# Reading an antibody interface on HigA: a helix, a loop and a strand edge

The surface that this antibody Fv covers on its target, killer suppression protein HigA from an unclassified *Mesorhizobium*, has three parts: one face of a helix, an acidic loop beside it, and the edge of a sheet with its neighbouring turn. The structures and the outcomes below are all computed, not measured, with each variant judged on its predicted interface. Whether any of these designs really binds is unknown.

Target: MELAFNRIALRRLCESSIAMEDEFGLDVAKALMALLAELRAADCIDDLPDVDMTPTKGLGQSTSIQVTAGVFLKIQVNHTTPPMDASQAILWGKVSRIKIMDISDER

Starting design: VH: QVQLVQSGAEVAKPGTSVKLSCKASGYDFDKASIQWVKQRPGQGLEWIGTIIPGLDIIGYAQKFQGKATLTADKSSKTVYMHLSSLASEDSAVYYCARTESIFSRSLAYWGQGTSVTVSS VL: DIVMTQSHLSMSTSLGDPVSITCKASQDIYNILAWYQQKPGQSPRRLIYSASKRAIGVPDRFTGSGAGTDFTFTISSVQAEDLAVYYCQQQFGKTSTFGGGTKLEIK

Here is the predicted structure of the unmutated complex.
Amino acid sequence: MELAFNRIALRRLCESSIAMEDEFGLDVAKALMALLAELRAADCIDDLPDVDMTPTKGLGQSTSIQVTAGVFLKIQVNHTTPPMDASQAILWGKVSRIKIMDISDER
Amino acid sequence: QVQLVQSGAEVAKPGTSVKLSCKASGYDFDKASIQWVKQRPGQGLEWIGTIIPGLDIIGYAQKFQGKATLTADKSSKTVYMHLSSLASEDSAVYYCARTESIFSRSLAYWGQGTSVTVSS
Amino acid sequence: DIVMTQSHLSMSTSLGDPVSITCKASQDIYNILAWYQQKPGQSPRRLIYSASKRAIGVPDRFTGSGAGTDFTFTISSVQAEDLAVYYCQQQFGKTSTFGGGTKLEIK
């Protein structure tokens, strides 16, 4: 999938293993790098089987993926016209562009 | 076909140790976690810990810190659980189970269980 | 640790009737909750993950709902093969925990 970032600081964090380790510790850094690699390699979010996607509220159709216990990667659909079903739910199997919005540490 | 095949039943004396095995097949061993669950006779399920072989990540429930030790052998696709200083409360069935991926947390596939009996 | 409470140790129902089993978390766990069925002498089987998603091959009569701290597992029309113990499990915390289990008995 195509990954964009909500802000420059977040992109720099996610592109530096040292920065991720300093921010979150080694185990979270390893898991986060693995998740980002899987997201880049996948054609759509549904290629990652049984991923825990926490529903979000509001426009732009956001969800959170648990990276490891208590740490979440917040993503948003990044299509000009988001793929939706008749009830306006996101068709995640047709999403090929996402924006990384934040990493929350709720440990 | 995903399979988790656990080692056979154990009978052990108090104060000794046992090493249980869980052999995985039918998936990429590096792309999921193996978790261990304890069930004493007539009682509920109790989470012991997790191992993610592909990331070398291991975690334990506080109650099992120092009691259980998880290791993995990637060449044989086998996870081991070592139980130390066995006591009567360690008599249980022990399950290994795996997640669908590193980023899913629910236990999609379960081994058949290994019975451990600690008797004097 | 996050405590998971199933308020009923056992429940009795008639064939064809609906039944609901509840599970309460000691803190917000979002939707990071699974339900398992364990029949006598068998390994547990996952029925529901992410609070409401049915695992592959699980009959439609099994549903899950809830988020945050309050979760419900429902069997819409109980069948004889549903005699089992049902467990909830939180997967949000660093340490995962199970509820105490609810035994379903059929009159």

Numbering runs sequentially along each chain as shown, not by an antibody scheme. In the starting model, VH lies along the helix: Lys31 forms a salt bridge with target Glu38, Leu55 covers Lys30, Ala31 and Ala34, and Phe103 rests on Ala34 and Leu35. VL takes the sheet edge, with Phe92 against Gly70 and Phe72. The two chains meet over the loop, where VL Arg46 forms a salt bridge with Asp50. Each variant below is built on the best design so far.

## The helix face and the sheet edge

The first variant joins VH p.Leu55Gly with VL p.Phe92Val. Leu55 packs on target Lys30, Ala31 and Ala34, and its backbone hydrogen-bonds to Lys30. Phe92 packs on Gly70 and Phe72 and shares a backbone-to-backbone hydrogen bond with Gly70. Predicted binding is far weaker, and the starting design stays in place. The model no longer settles on a trustworthy pose, so no new contacts can be read. Both replacements are smaller, which probably leaves apolar target surface poorly covered, but the pair cannot be separated.

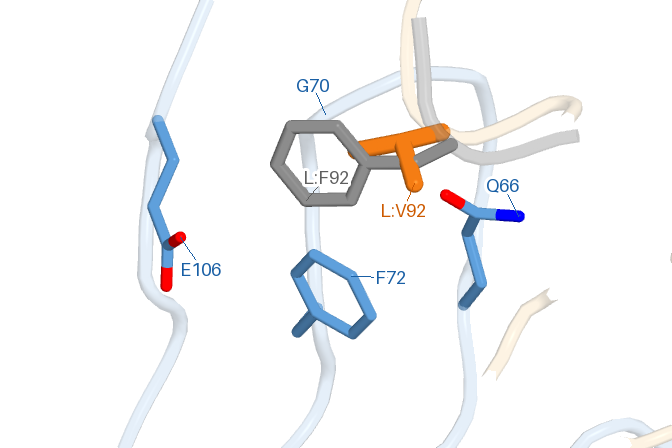
VL p.Phe92Val laid onto the earlier design's pose, near target Gln66, Gly70, Phe72 and Glu106, with the old side chain gray, the new one orange and the target's residues blue. Throughout, dashed lines are the polar contacts of just the one model drawn; only those that persist from model to model count as bonds in the text.

## CDR-H3 and CDR-L1

Next come three mutations: VH p.Ile102Phe, VH p.Phe103Tyr and VL p.Tyr30Arg. Ile102 has no steady target contact, Phe103 packs on Ala34 and Leu35, and Tyr30 packs on Thr54 and Glu106 with a hydrogen bond to Glu106. This variant is a better predicted binder and becomes the best design so far. Phe102 now covers Ala31, Ala34 and Leu35, while Tyr103 reaches Leu35, Glu38, Leu48, Val51 and Ile65. Arg30 packs on Phe72 and forms a salt bridge with Glu106. VH Ser101 loses its hydrogen bond to the backbone of Pro49, and VH Arg105 trades its packing on Ala69 for a hydrogen bond to the backbone of Val67. More apolar cover and a new charge pair likely help, though no single mutation can claim the gain.

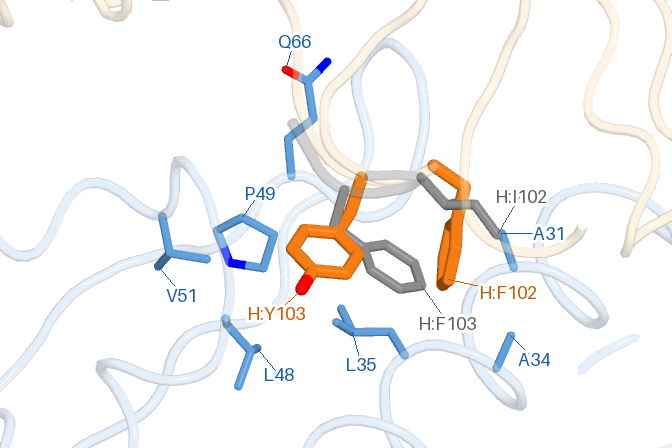
VH p.Ile102Phe and p.Phe103Tyr beside target Ala31, Ala34, Leu35, Leu48, Pro49, Val51 and Gln66.

The following variant carries VH p.Ile52Asn, VH p.Arg105Gly and VL p.Arg30Phe. Ile52 makes no steady contact. Arg105 packs on Gln66 and hydrogen-bonds to the backbone of Val67, and Arg30 holds Phe72 and Glu106. The combination is predicted to destabilize the complex severely, so it is set aside. Its interface cannot be modelled with confidence. Two positive charges are gone, and one of them was paired with Glu106, which may contribute to the loss.

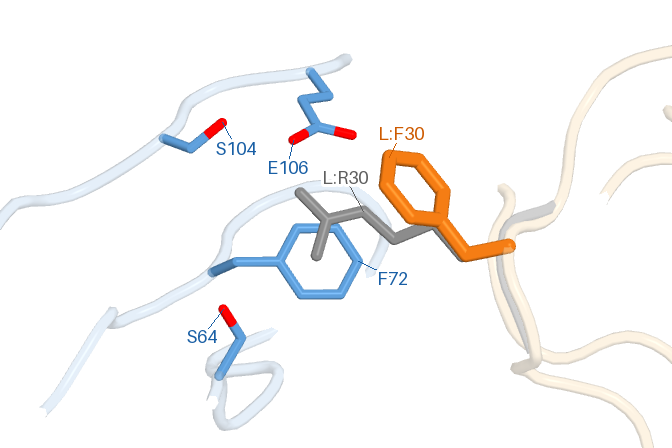
VL p.Arg30Phe laid onto the earlier design's pose, near target Ser64, Phe72, Ser104 and Glu106.

VH p.Ser104Asn and VL p.Arg30Gln are then made together. Ser104 packs on target Asp50, and Arg30 again packs on Phe72 and pairs with Glu106. Predicted affinity decreases sharply, and the best design so far is unchanged. With no dependable placement, the new contacts stay unknown. Gln is polar but uncharged, so it cannot replace the salt bridge to Glu106; what Asn104 adds to the loss is unclear.

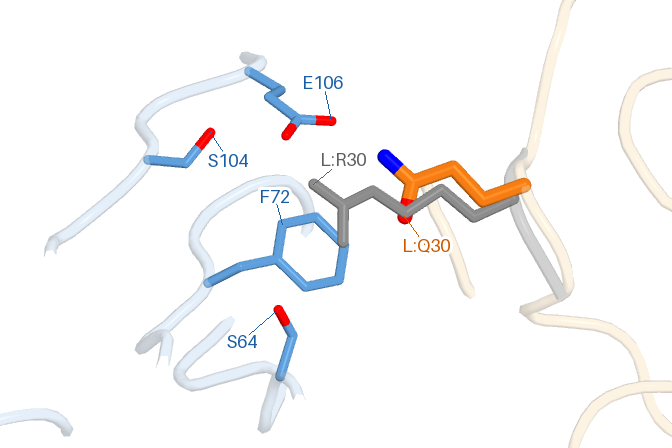
VL p.Arg30Gln laid onto the earlier design's pose, near target Ser64, Phe72, Ser104 and Glu106.

## The sheet edge under CDR-L3 and CDR-L1

VL p.Phe92Ser stands alone, which makes it a clean test of a ring that packs on target Phe72. The modelled interaction gets weaker, and Phe92 is kept. Ser92 still sits near Gln66, Ala69, Gly70 and Phe72 but makes only slight contact with them. The likely reason is simple: a small polar side chain covers far less of Phe72 than an aromatic one.

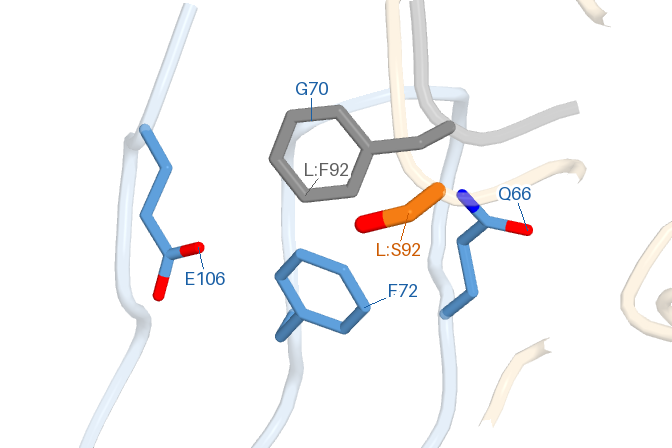
VL p.Phe92Ser near target Gln66, Gly70, Phe72 and Glu106.

Another single mutation, VL p.Ile32Leu, changes the shape of an apolar side chain without changing its character. Ile32 packs on target Gln66 and Phe72. The new variant is predicted to stabilize the complex, and it is carried forward. Leu32 stays on Phe72, leaves Gln66, and picks up Asp52 and Thr54 on the loop. The differently branched side chain seems to bridge sheet and loop better.

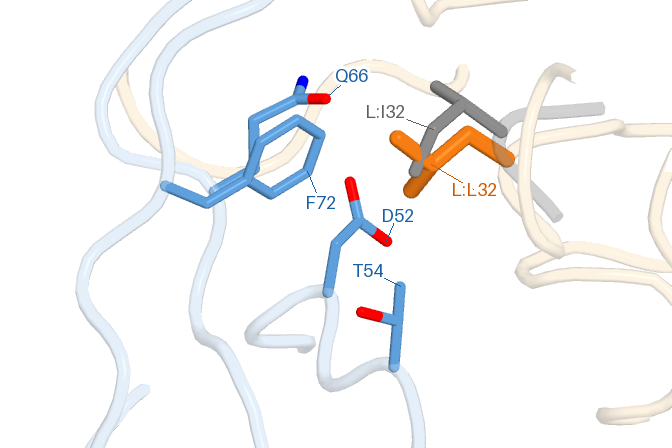
VL p.Ile32Leu beside target Asp52, Thr54, Gln66 and Phe72.

## CDR-H3 between helix and loop

A triple variant combines VH p.Ile57Thr, VH p.Tyr103Val and VL p.Phe92Leu. Ile57 packs on target Asp27, Tyr103 packs on Leu35, Leu48 and Val51, and Phe92 packs on Phe72 while sharing its backbone hydrogen bond with Gly70. Predicted binding is much weaker, and the variant is dropped. No reliable pose emerges. Two aromatic rings are lost at once, so reduced cover is a fair guess, but the share owed to each position is unknown.

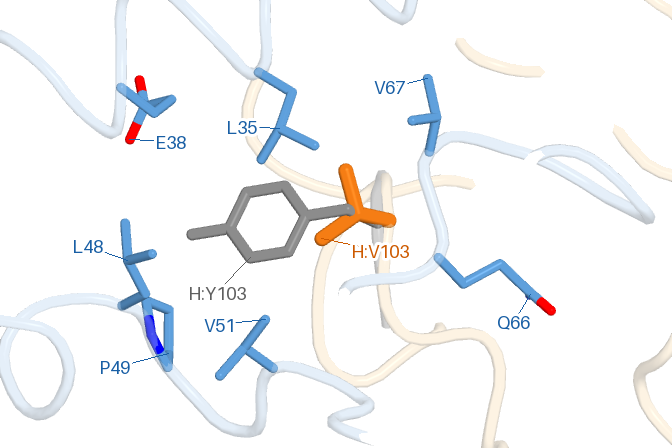
VH p.Tyr103Val laid onto the earlier design's pose, near target Leu35, Glu38, Leu48, Pro49, Val51, Gln66 and Val67.

Now VH p.Lys31Arg is paired with VH p.Tyr103Leu. Lys31 forms a salt bridge with target Glu38, and Tyr103 packs on Leu35, Leu48 and Val51. This is a poorer predicted binder, and the best design so far stands. Arg31 keeps the salt bridge. Leu103 touches Leu35, Glu38 and Val51 and gains a backbone-to-backbone hydrogen bond with Asp52, but it gives up Leu48. Nearby, VH Leu55 and Phe102 both lose Ala31, while Ile57 gains Lys30. Since the charge pair survives, the smaller side chain at 103 is the likelier weak point, though this pairing cannot prove it.

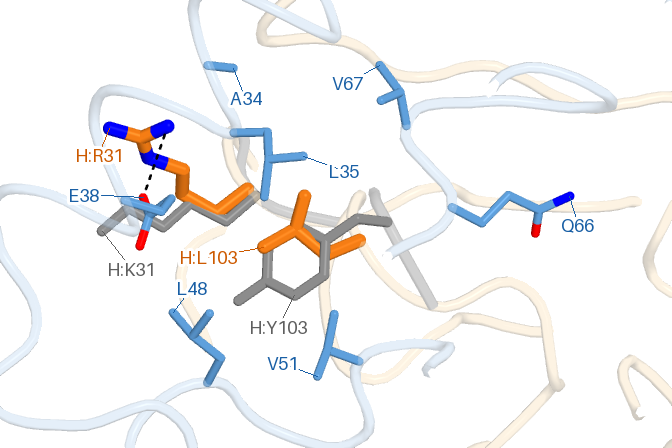
VH p.Lys31Arg and p.Tyr103Leu near target Ala34, Leu35, Glu38, Leu48, Val51, Gln66 and Val67.

## CDR-H2 on the helix, and the rims of both chains

VH p.Leu55Ile and VL p.Tyr49Asp come next. Leu55 packs on target Ala31 and Ala34, with its backbone hydrogen-bonded to Lys30; Tyr49 packs on Asp50 and hydrogen-bonds to it. The pair greatly weakens the modelled interaction and is not kept. The predicted arrangement is too uncertain to yield contacts. Asp49 would put a negative charge near the negative Asp50, a plausible source of repulsion, while the effect of Ile55 remains hidden.

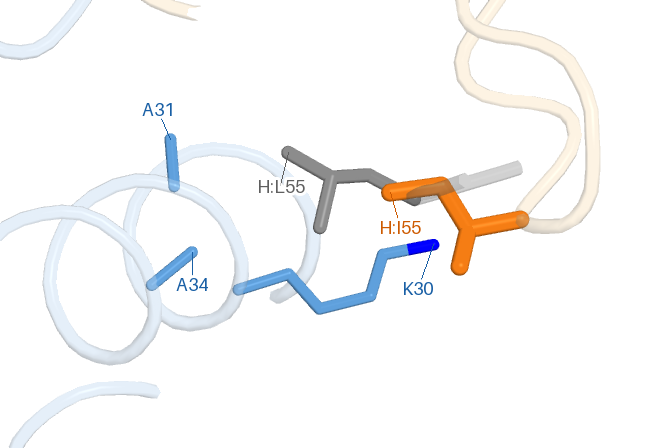
VH p.Leu55Ile laid onto the earlier design's pose, near target Lys30, Ala31 and Ala34.

Two positions with little direct contact change in VH p.Leu107Ile and VL p.Lys94Ser. Leu107 has no steady target contact, and Lys94 only grazes Ala69. Predicted affinity increases, and this variant becomes the best design so far. Ile107 still has no steady contact, and Ser94 touches Ala69 as lightly as Lys94 did. Elsewhere, VH Tyr103 gains Glu38 and Pro49, but VH Phe102 loses Ala31, and VL Tyr49 and Ser50 lose their hydrogen bonds to Asp50 and Asp52. These mixed changes do not explain the improvement.

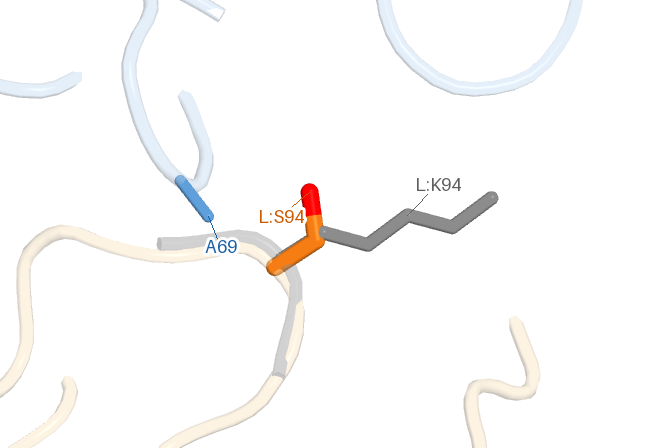
VL p.Lys94Ser near target Ala69.

VH p.Ile57Val, VH p.Tyr103Glu and VL p.Gln91Glu form the next set. Ile57 packs on target Asp27. Tyr103 packs on Leu35, Glu38, Leu48, Pro49 and Val51, and Gln91 hydrogen-bonds to Gln66 through its backbone. The set is predicted to destabilize the complex strongly, and it goes no further. Its pose is not credible enough to interpret. Glu103 would bring a negative charge to a largely apolar patch beside Glu38, which is probably unfavourable, but the other two mutations may matter too.

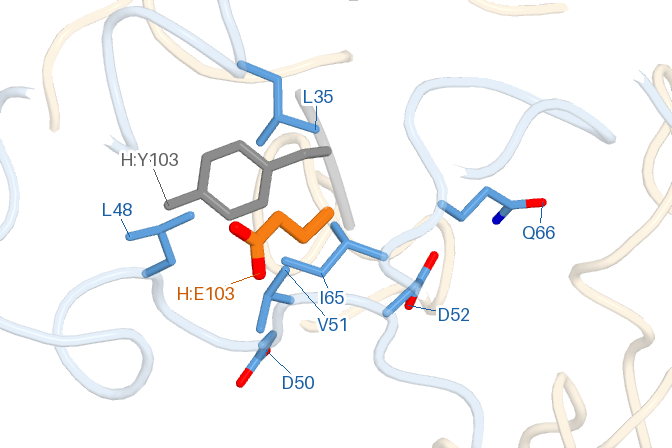
VH p.Tyr103Glu laid onto the earlier design's pose, near target Leu35, Leu48, Asp50, Val51, Asp52, Ile65 and Gln66.

Another triple variant has VH p.Leu55Tyr, VL p.Tyr49Glu and VL p.Phe92Tyr. Leu55 rests on target Ala31 and Ala34, Tyr49 packs on Asp50, and Phe92 packs on Gly70 and Phe72. Predicted binding falls steeply, leaving the best design so far in place. Again, the model offers no firm contacts. Glu49 would set like charges close together at Asp50, a reasonable suspect. Whether Tyr92 is harmful by itself cannot be told.

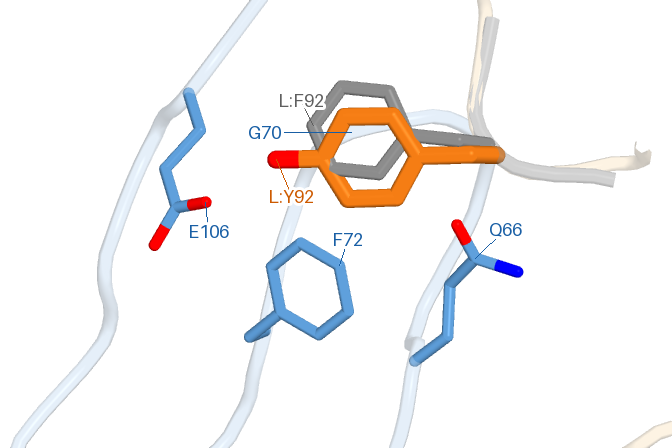
VL p.Phe92Tyr laid onto the earlier design's pose, near target Gln66, Gly70, Phe72 and Glu106.

## The tip of CDR-H3 over the loop

VH p.Arg105Gln is tested alone. Arg105 packs on target Ala69, and its backbone hydrogen-bonds to Asp52. The mutation makes a much poorer predicted binder, so Arg105 remains. Gln105 only brushes Gln66, Thr68 and Ala69, and the backbone hydrogen bond is gone. The disturbance spreads: VH Ser101 loses the backbone of Pro49, VH Tyr103 loses Glu38, and VL Phe92 loses Gly70. The shorter, uncharged side chain apparently cannot hold this part of the loop in place.

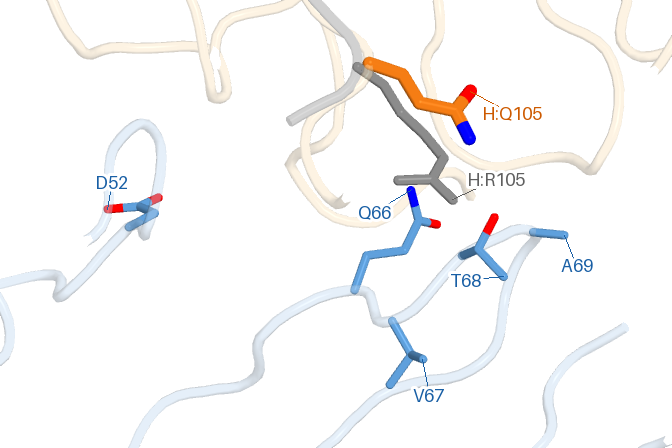
VH p.Arg105Gln near target Asp52, Gln66, Val67, Thr68 and Ala69.

VH p.Phe102Leu and VH p.Ser104Met are introduced together. Phe102 packs on target Ala34, Leu35 and Glu38; Ser104 packs on Asp50 and hydrogen-bonds to its backbone. The modelled interaction gets far weaker, and neither mutation is retained. Leu102 has no steady contact, and Met104 still packs on Asp50 but loses the hydrogen bond. VH Leu55 also loses Ala34, Tyr103 loses Leu48, and Arg105 loses its backbone bond to Asp52. New hydrogen bonds from VH Tyr103 to the backbone of Leu35, from VL Arg30 to Ser64, and from the backbone of VL Phe92 to Gln66 do not compensate. Loss of the aromatic cover at 102 probably matters, but Met104 shares the blame.

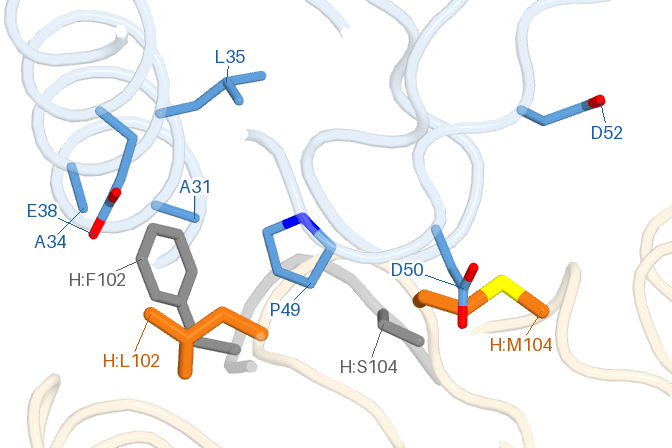
VH p.Phe102Leu and p.Ser104Met near target Ala31, Ala34, Leu35, Glu38, Pro49, Asp50 and Asp52.

Then VH p.Tyr103Phe is combined with VL p.Arg30Phe. Tyr103 covers target Leu35, Glu38, Leu48, Pro49 and Val51. Arg30 packs on Thr54 and Phe72, hydrogen-bonds to Thr54 and forms a salt bridge with Glu106. Predicted affinity drops heavily, and the variant is discarded. The contacts cannot be resolved. Phe30 cannot pair with the charge on Glu106, a likely cost; the contribution of the Tyr103 hydroxyl stays open.

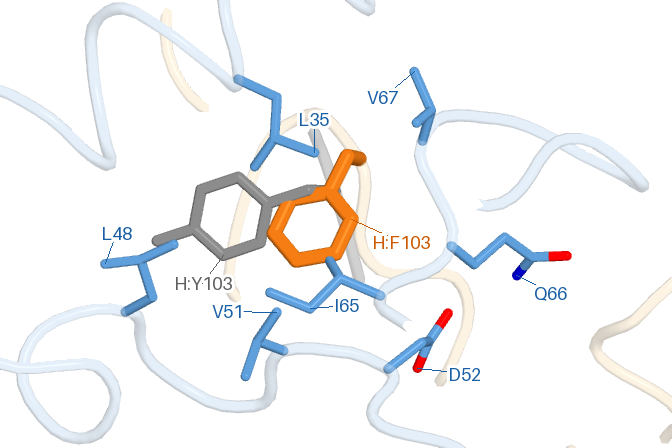
VH p.Tyr103Phe laid onto the earlier design's pose, near target Leu35, Leu48, Val51, Asp52, Ile65, Gln66 and Val67.

The last variant unites VH p.Tyr103Ala with VL p.Leu32Glu. Tyr103 makes the same broad contacts with helix and loop, and Leu32 packs on target Asp52, Thr54 and Phe72. The complex is predicted to be far less stable, and the best design so far is kept. No pose can be trusted here either. Ala103 is too small to cover the patch that Tyr103 fills, and Glu32 would place a negative charge near Asp52; either could be responsible.

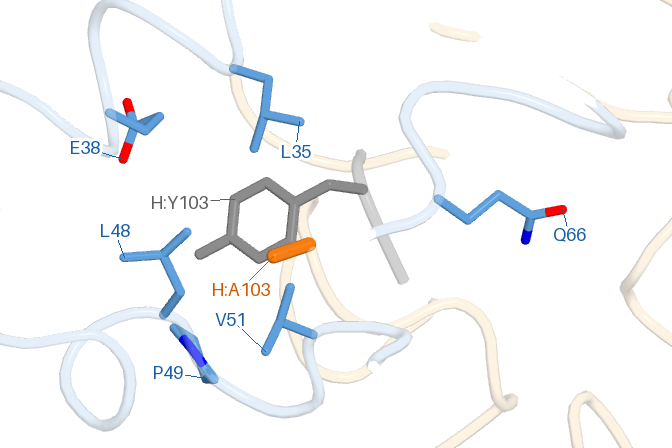
VH p.Tyr103Ala laid onto the earlier design's pose, near target Leu35, Glu38, Leu48, Pro49, Val51 and Gln66.

The overall best is therefore the design with Phe102, Tyr103 and Ile107 in VH, and Arg30, Leu32 and Ser94 in VL. It is a far better predicted binder than the starting design, and its interface is modelled with confidence.

Final design: VH: QVQLVQSGAEVAKPGTSVKLSCKASGYDFDKASIQWVKQRPGQGLEWIGTIIPGLDIIGYAQKFQGKATLTADKSSKTVYMHLSSLASEDSAVYYCARTESFYSRSIAYWGQGTSVTVSS VL: DIVMTQSHLSMSTSLGDPVSITCKASQDIRNLLAWYQQKPGQSPRRLIYSASKRAIGVPDRFTGSGAGTDFTFTISSVQAEDLAVYYCQQQFGSTSTFGGGTKLEIK

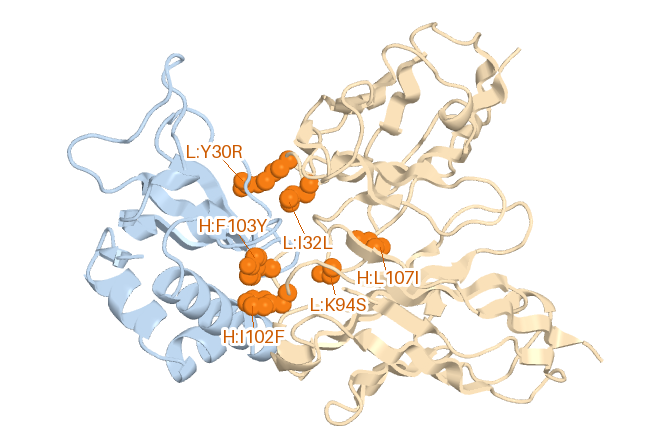
The whole final complex, with the target pale blue, the binder pale orange, and the side chains that differ from the start shown as orange spheres.

## What this target wants from a binder

On the helix, the predictions favor apolar cover. VH Leu55 lies on target Ala31 and Ala34, and Gly, Ile and Tyr there all appear in much weaker variants, though never alone. VH Phe102 and Tyr103 add aromatic surface over Ala34, Leu35, Leu48 and Val51. Small, aliphatic or acidic replacements at 103 are best avoided, with the caution that each was tried in company. A positive charge at VH 31 suits Glu38.

Over the loop, the predictions favor keeping VH Arg105, whose change to Gln is costly by itself. They also favor a small Ser at VH 104 and Tyr at VL 49, although those positions were tested only in combination. Acidic side chains facing Asp50 or Asp52 look like a poor choice.

At the sheet edge, the clearest lessons are Phe at VL 92, since Ser alone weakens predicted binding, and Leu rather than Ile at VL 32. Arg at VL 30 matches Glu106, and the variants that replace it with neutral Phe or Gln do much worse, always alongside another mutation. The gain from VH Ile107 and VL Ser94 is a reminder that predicted improvements can come without a contact that explains them.